How does a binder hold a surface that is partly acidic helix and partly exposed backbone? Carboxylates need polar partners or water, while backbone groups need hydrogen bonds at the right distance and angle. That is the problem at this site on a DUF2703 domain-containing protein from Chloroflexota, and the binder here is a nanobody. All structures and binding effects below are inferred by computation, and none is measured.

Target: MDIVVYMSPSCDHTDEILQLMEECLAECGVTTGYQTVETRDFEDAKEKKSLGCPTIRTNGVDIEYGPQEPEEYTSGCRYYNTLDGWKPMPPKNLIIGGIKRAQEKL

Starting nanobody: QVQLVESGGGLVQPGGSLRLSCAASGFTFSDYTMNWYRQVPGQGLEWVTSILVGGTPLYADSVKGRFTVSRDNPKSTVSLQMNSLKPEDTGVYYCMALERGTIGPNHWGQGTQVTVSS

Structure prediction before any mutation:
């Protein structure tokens, strides 16, 4: 199972993103960890296909869009639609869902 | 060379307490999330608690309110205070270290036996 988190240095909530990732990994029993990838600017984000900070992929599949992700790459903040409105972080259940799908190997 | 050494296990009656310790060496301790897992007979390996790089503790629902995890980064140790122990807490408790933000080798201790029995 491969988990990659794309982040930008201009993103001011990276510690919160990493803490959320670590919470989700622990709750899912993942012992192998996750990789972080820095996206320095727009061109770097385009090369690495980051959809903004944070972008999270499990086995190469975006946790929100799945296999039908857009091709609109950016190093800017990525907002997620949650029950409490648009947030610059994914809700916990979205991350857990991506991890569990990867664990099932389906 | 990386080492994790657990200690503090033993036999205790239900309702009793134990304090586990894990001494770490061979890596930059403050960069690692420290975890406790237990091998429960017949149920496989179960996550018990974690303490994140920033010191935030996480607990499995089954131990919340009874167990307290803490870390001492200068001493490279993590501790697990276990109170109100139940027979279902019986198992081998493993300390595990996972480096923040990497898919690298995790590090495991040898385990310490905790037995809760009347």
């Amino acid at each position: 199972m491969d988990i990659v988190v794309y982040m930008s240095p201009s993103c001011d909530h990276t510690d919160e993103i990493l803490q959320l990732m670590e919470e989700c990994l622990a709750e899912c029993g993942v012992t192998t960890g996750y990789q972080t990838v820095e996206t320095r600017d727009f061109e770097d984000a385009k090369e690495k296909k980051s959809l903004g900070c944070p972008t999270i992929r499990t086995n190469g599949v975006d946790i929100e869009y799945g296999p039908q992700e857009p091709e609109e790459y950016t190093s800017g903040c990525r907002y997620y639609n949650t029950l409490d409105g648009w947030k610059p972080m994914p809700p916990k259940n979205l991350i857990i869902g991506g991890i569990k799908r990867a664990q099932e190997k389906l | 060379q990386v080492q994790l050494v657990e200690s503090g296990g033993g036999l205790v009656q239900p309702g009793g307490s134990l304090r586990l310790s894990c001494a770490a060496s061979g890596f930059t301790f403050s960069d690692y999330t420290m975890n406790w897992y237990r091998q429960v007979p017949g149920q496989g390996l179960e996550w018990v608690t974690s303490i994140l790089v920033g010191g935030t503790p996480l607990y499995a629902d089954s131990v919340k309110g009874r167990f307290t995890v803490s870390r001492d980064n200068p001493k490279s140790t993590v501790s697990l205070q276990m109170n109100s122990l139940k027979p279902e807490d019986t198992g081998v408790y493993y300390c595990m270290a996972l480096e923040r933000g990497t898919i690298g080798p995790n590090h495991w201790g040898q385990g310490t036996q905790v037995t809760v029995s009347s």

Numbering runs sequentially along each chain, not by an antibody scheme. The target offers a helix bearing D15, L18, Q19, E22, E23, A26 and E27, a loop from G29 to Y34, and a strand with Q35 and T36. Each trial makes a mutation in the nanobody and is compared with the best design so far, initially the starting sequence.

Q: How would you characterise the impact of R100->K on the bound state?

A: The bound state is predicted to be strongly destabilised. In CDR3, R100 forms salt bridges with target D15 and E22 and rests against L18. With lysine, no reliable binding geometry emerges. Charge alone seems insufficient: arginine's longer reach and broad guanidinium group may be what suits this acidic patch.

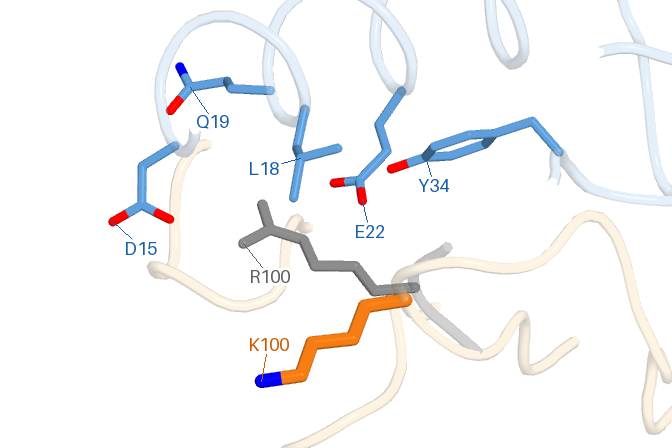
R100->K, overlaid on the earlier pose near target D15, L18 and E22, with the old side chain gray, the new one orange and target residues blue. Dashes in these pictures mark polar contacts in a single prediction; a bond that most other predictions lack is treated as absent in the text.

Q: If the I103->G variant were made, would it lose grip on the target?

A: No, its predicted grip tightens. The CDR3 isoleucine lies against target Y34 and Q35, whereas glycine makes a backbone-to-backbone hydrogen bond with Y34. Removing the side chain probably lets the main chains approach and pair. The mutation is carried forward.

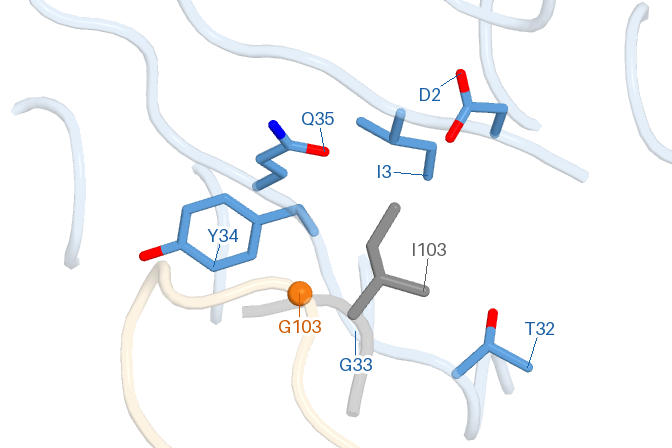
I103->G beside target G33, Y34 and Q35.

Q: Does L52->I reduce the binder's affinity for the target?

A: Yes, predicted affinity decreases. Both side chains at this CDR2 position touch target Q19 and E22, so the contacts do not explain the loss. Isoleucine branches nearer the backbone and may fit the helix less comfortably. Leucine stays.

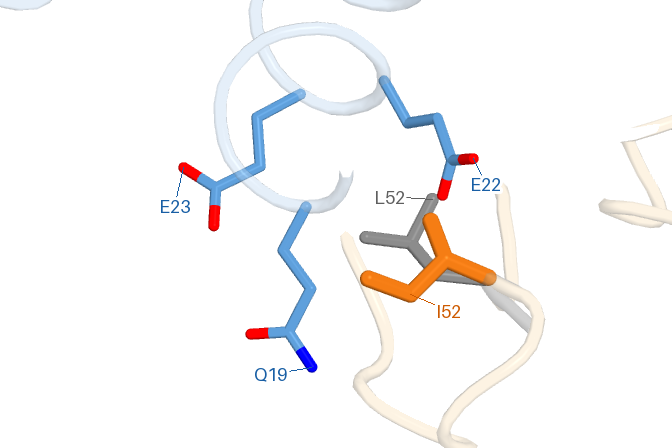
L52->I with target Q19, E22 and E23.

Q: What does V53->N do to the bound state?

A: It is strongly destabilised in the model. V53, in CDR2, only grazes target E22, yet the asparagine variant has no dependable placement on the target. So light a contact cannot explain this; valine may help shape its own loop.

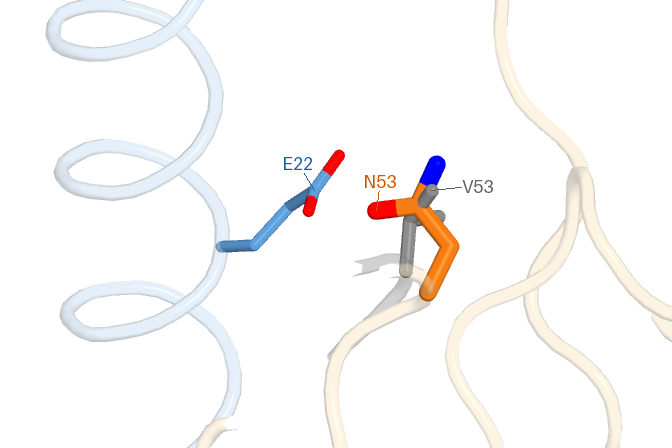
V53->N, overlaid on the earlier pose near target E22.

Q: Would G101->M loosen the binder's grip?

A: Yes, the computed grip loosens greatly. G101, in CDR3, hydrogen-bonds through its backbone to target T36, including to that residue's main chain. Methionine leaves the binding mode uncertain, perhaps because this close approach allows no side chain.

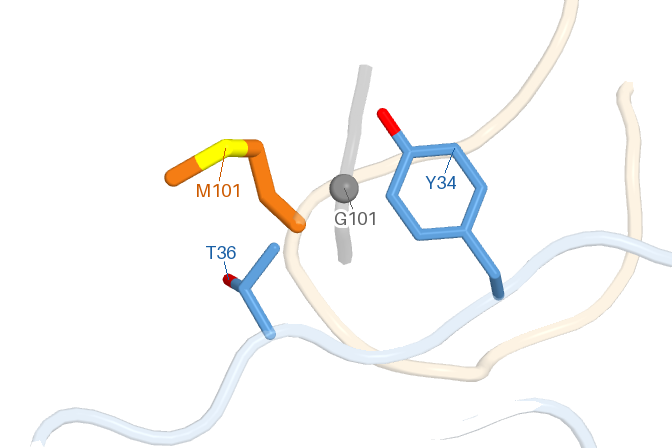
G101->M near target Y34 and T36.

Q: Does L58->R lower affinity?

A: Yes, predicted affinity falls sharply. L58, in CDR2, leans on target E23. Arginine might seem a natural partner for glutamate, but no convincing complex results. The position may need a compact nonpolar contact more than an opposite charge.

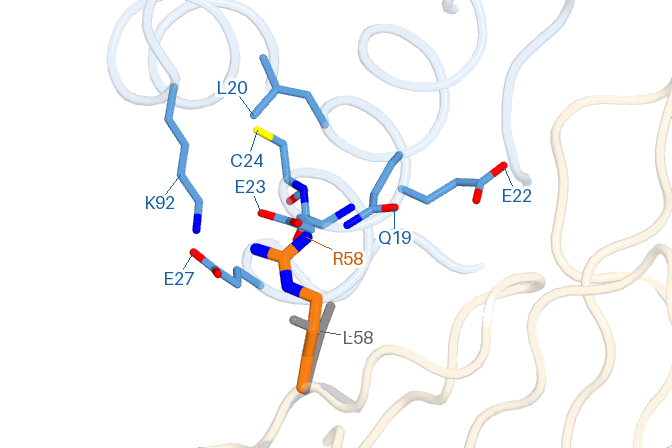
L58->R, overlaid on the earlier pose near target E22, E23 and E27.

Q: How does M96->L affect the bound state?

A: The bound state is predicted to be stabilised. At the base of CDR3, methionine and leucine both sit against target T31, so the contacts alone give no reason. The shorter, less flexible leucine may fit around the threonine more neatly. This mutation joins G103 in the best design so far.

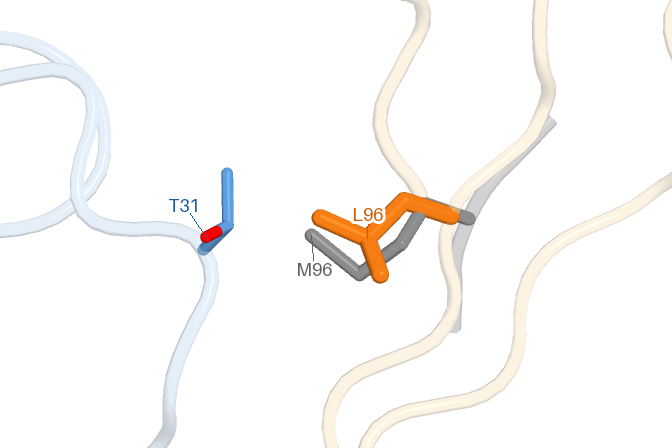
M96->L beside target T31.

Q: Would the G104->P variant lose grip on the target?

A: Yes, its grip is expected to loosen greatly. G104 has no persistent target contact in this design, yet proline leaves the complex poorly defined. Proline restricts backbone angles and lacks an amide hydrogen, either of which could disturb the neighbouring CDR3 pairing.

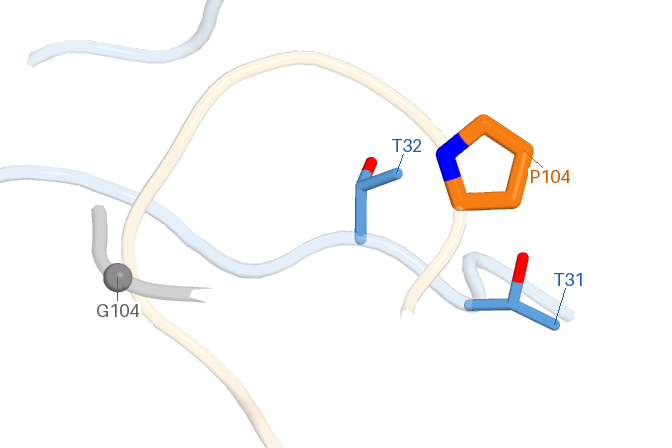
G104->P, overlaid on the earlier pose near target T31 and T32.

Q: Does L98->V reduce affinity for the target?

A: Yes, modelled affinity drops steeply. L98, in CDR3, covers target T31, T32 and G33. With valine, the nanobody finds no trustworthy position. The side chain is still hydrophobic, but is probably too short to span that loop.

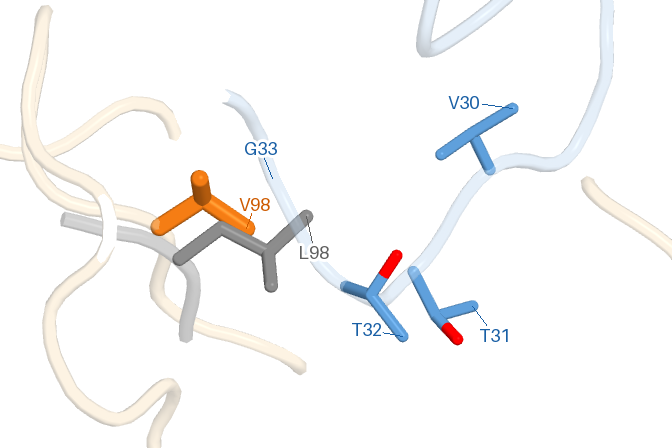
L98->V with target T31, T32 and G33.

Q: What is the impact of T33->R on the bound state?

A: Strong destabilisation is predicted. The nanobody's T33, in CDR1, just brushes target E22, and arginine gives no credible bound arrangement. Binder R100 already pairs with that glutamate, so another large cation may crowd the site.

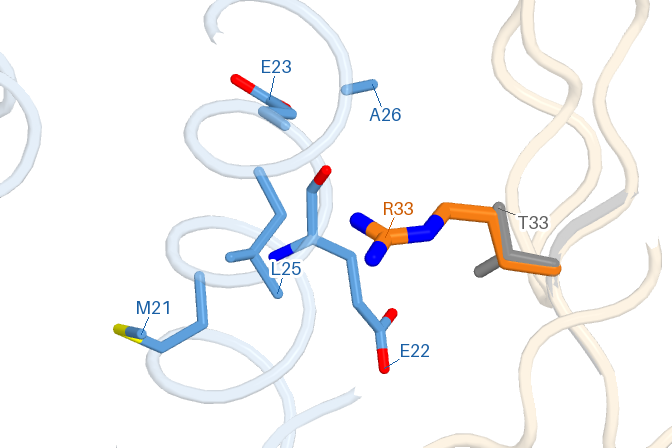
T33->R, overlaid on the earlier pose near target E22 and A26.

Q: If G103->Y were made, would the grip weaken?

A: Yes, the predicted grip weakens. Tyrosine hydrogen-bonds to the backbone of target I3 and lies against G33, Y34 and Q35, while binder G101 gains a hydrogen bond to Y34. However, position 103 gives up its main-chain pairing with Y34, and binder L98 loses touch with target T32. The added contacts apparently cannot replace the close fit that glycine permits, so G103 stays.

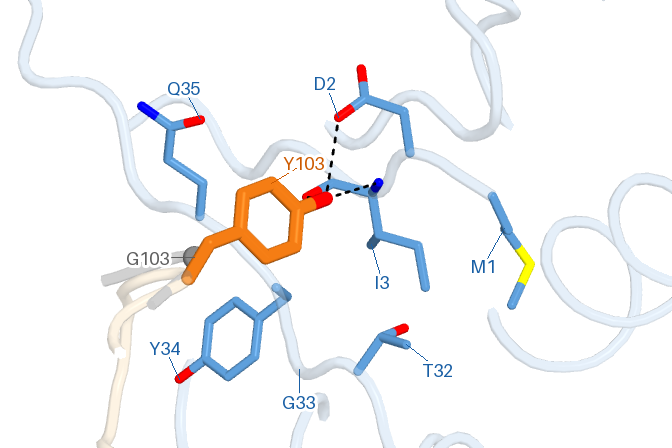
G103->Y with target I3, G33, Y34 and Q35.

Q: Does V53->A cost the binder affinity?

A: Yes, computed affinity decreases greatly. Alanine, like asparagine, leaves the binding geometry unresolved, although valine hardly meets target E22. With both a polar and a smaller replacement faring badly, valine's branched hydrophobic shape may be supporting CDR2.

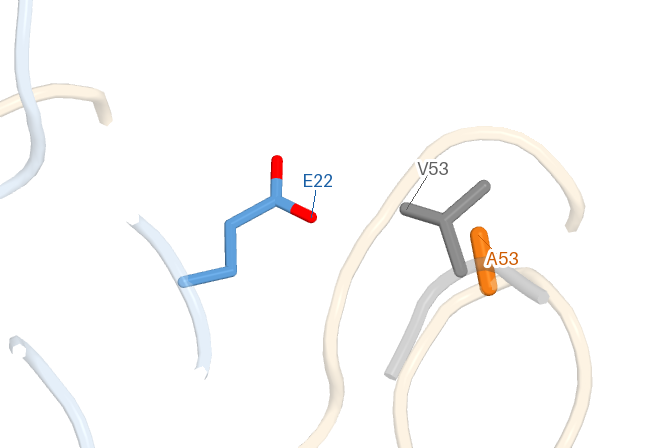
V53->A, overlaid on the earlier pose near target E22.

Q: How would you characterise the effect of N106->H on the bound state?

A: It is predicted to be strongly destabilised. N106, in CDR3, hydrogen-bonds to the backbone of target T31; histidine instead rests against T32. The lost bond need not be the cause, since the bulkier ring may also hold CDR3 away from the target loop.

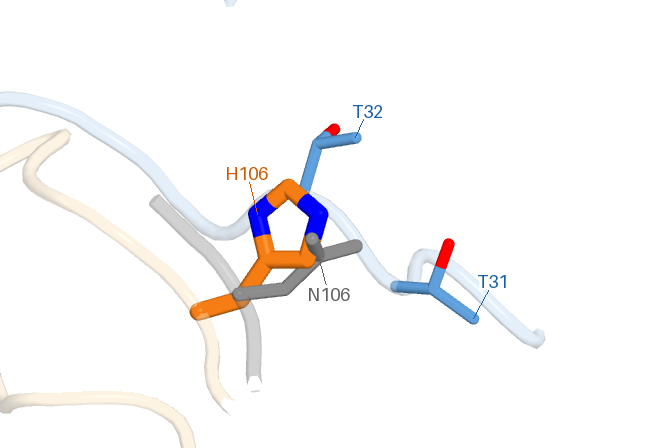
N106->H beside target T31 and T32.

Q: Would L96->W make the binder lose grip?

A: Yes, its modelled grip loosens greatly. Tryptophan still touches target T31, but the surrounding contacts shift. Binder L98 leaves T31 and T32 for Y34, and binder L52 loses E22. Binder T33 gains a hydrogen bond to E22, and R100 a contact with Q19. The large ring seems to displace its neighbours from a better arrangement, so leucine stays.

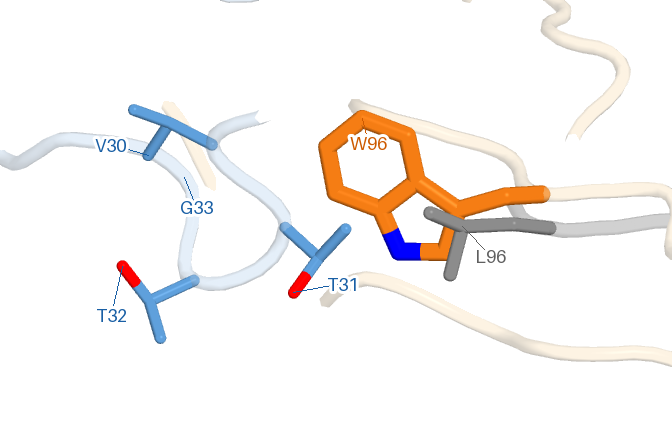
L96->W with target V30, T31, T32 and G33.

Q: Does G101->F reduce affinity?

A: Yes, predicted affinity is far lower. Glycine's backbone bonds to target T36 give way to a complex with no reliable geometry. As with methionine, lack of room is a plausible reason.

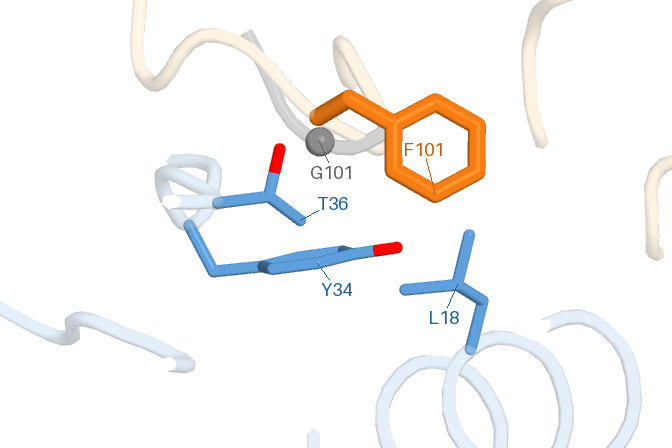
G101->F, overlaid on the earlier pose near target L18, Y34 and T36.

Q: How does the bound state respond to G101->V?

A: It is strongly destabilised in the prediction. Even this smaller side chain yields no dependable complex. Pairing with target T36 appears to need glycine's minimal size, its unusual backbone freedom, or both.

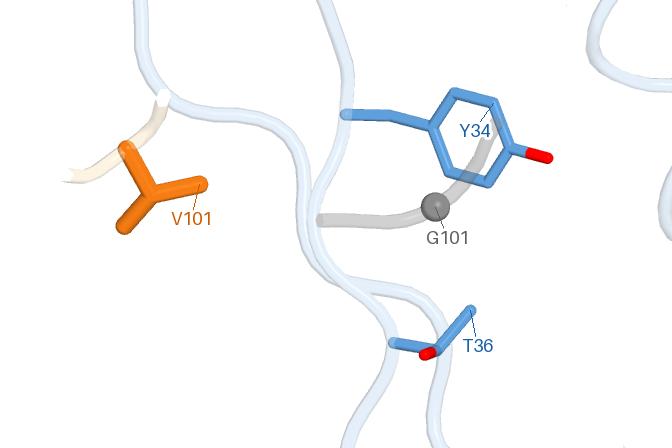
G101->V, overlaid on the earlier pose near target Y34 and T36.

Q: If the N106->G variant were made, would it lose grip on the target?

A: No, its grip is predicted to tighten. Glycine gives up the hydrogen bond to target T31 and makes no lasting contact itself, and binder R100 loses some packing against E22. But binder G104 now forms a main-chain hydrogen bond with target G33. Taken with the histidine result, this suggests that less bulk at 106 lets CDR3 settle along the target backbone. The mutation is kept.

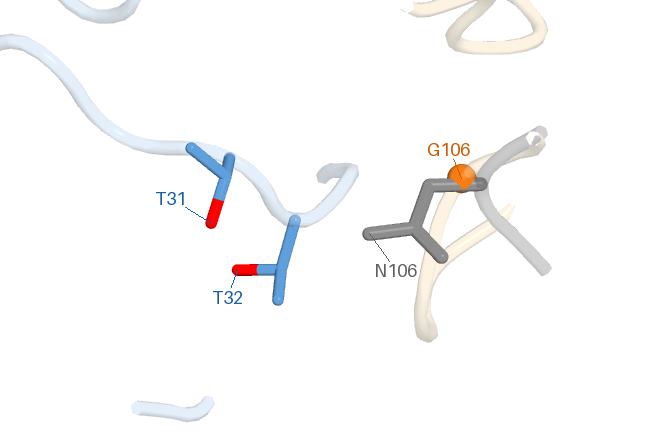
N106->G beside target T31 and T32.

The best design overall carries M96->L + I103->G + N106->G. It is predicted to bind far better than the starting nanobody, and its interface is modelled with confidence.

Final nanobody: QVQLVESGGGLVQPGGSLRLSCAASGFTFSDYTMNWYRQVPGQGLEWVTSILVGGTPLYADSVKGRFTVSRDNPKSTVSLQMNSLKPEDTGVYYCLALERGTGGPGHWGQGTQVTVSS

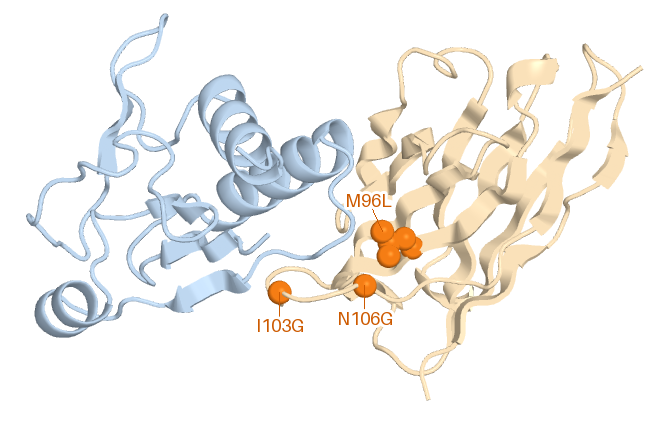
The final complex, with the target pale blue, the binder pale orange and the mutated positions as orange spheres.

The predictions favor a binder that lays its CDR3 backbone along the target's. Binder G101 pairs with target T36, T102 and G103 with Y34, and G104 with G33. Glycine is preferred at 101, 103 and 104, and also at 106, where it seems to make room.

Around target T31, the models favor well-fitted nonpolar side chains: leucine at binder positions 96 and 98, alongside framework Y37 and W108. Y37 also hydrogen-bonds to the backbone of target G29. On the helix, they favor arginine at binder position 100, resting on L18 and forming a salt bridge with E22. Binder L52 meets Q19 and E22, L58 meets E23, and framework W47 covers A26 and E27.

The predictions argue against bulk or proline in the glycine positions, an oversized residue at 96, a shorter one at 98, and the look-alike swaps of lysine at 100 and isoleucine at 52. They also favor keeping binder V53 despite its slight contact, and avoiding arginine at binder positions 33 and 58, however inviting the nearby glutamates look.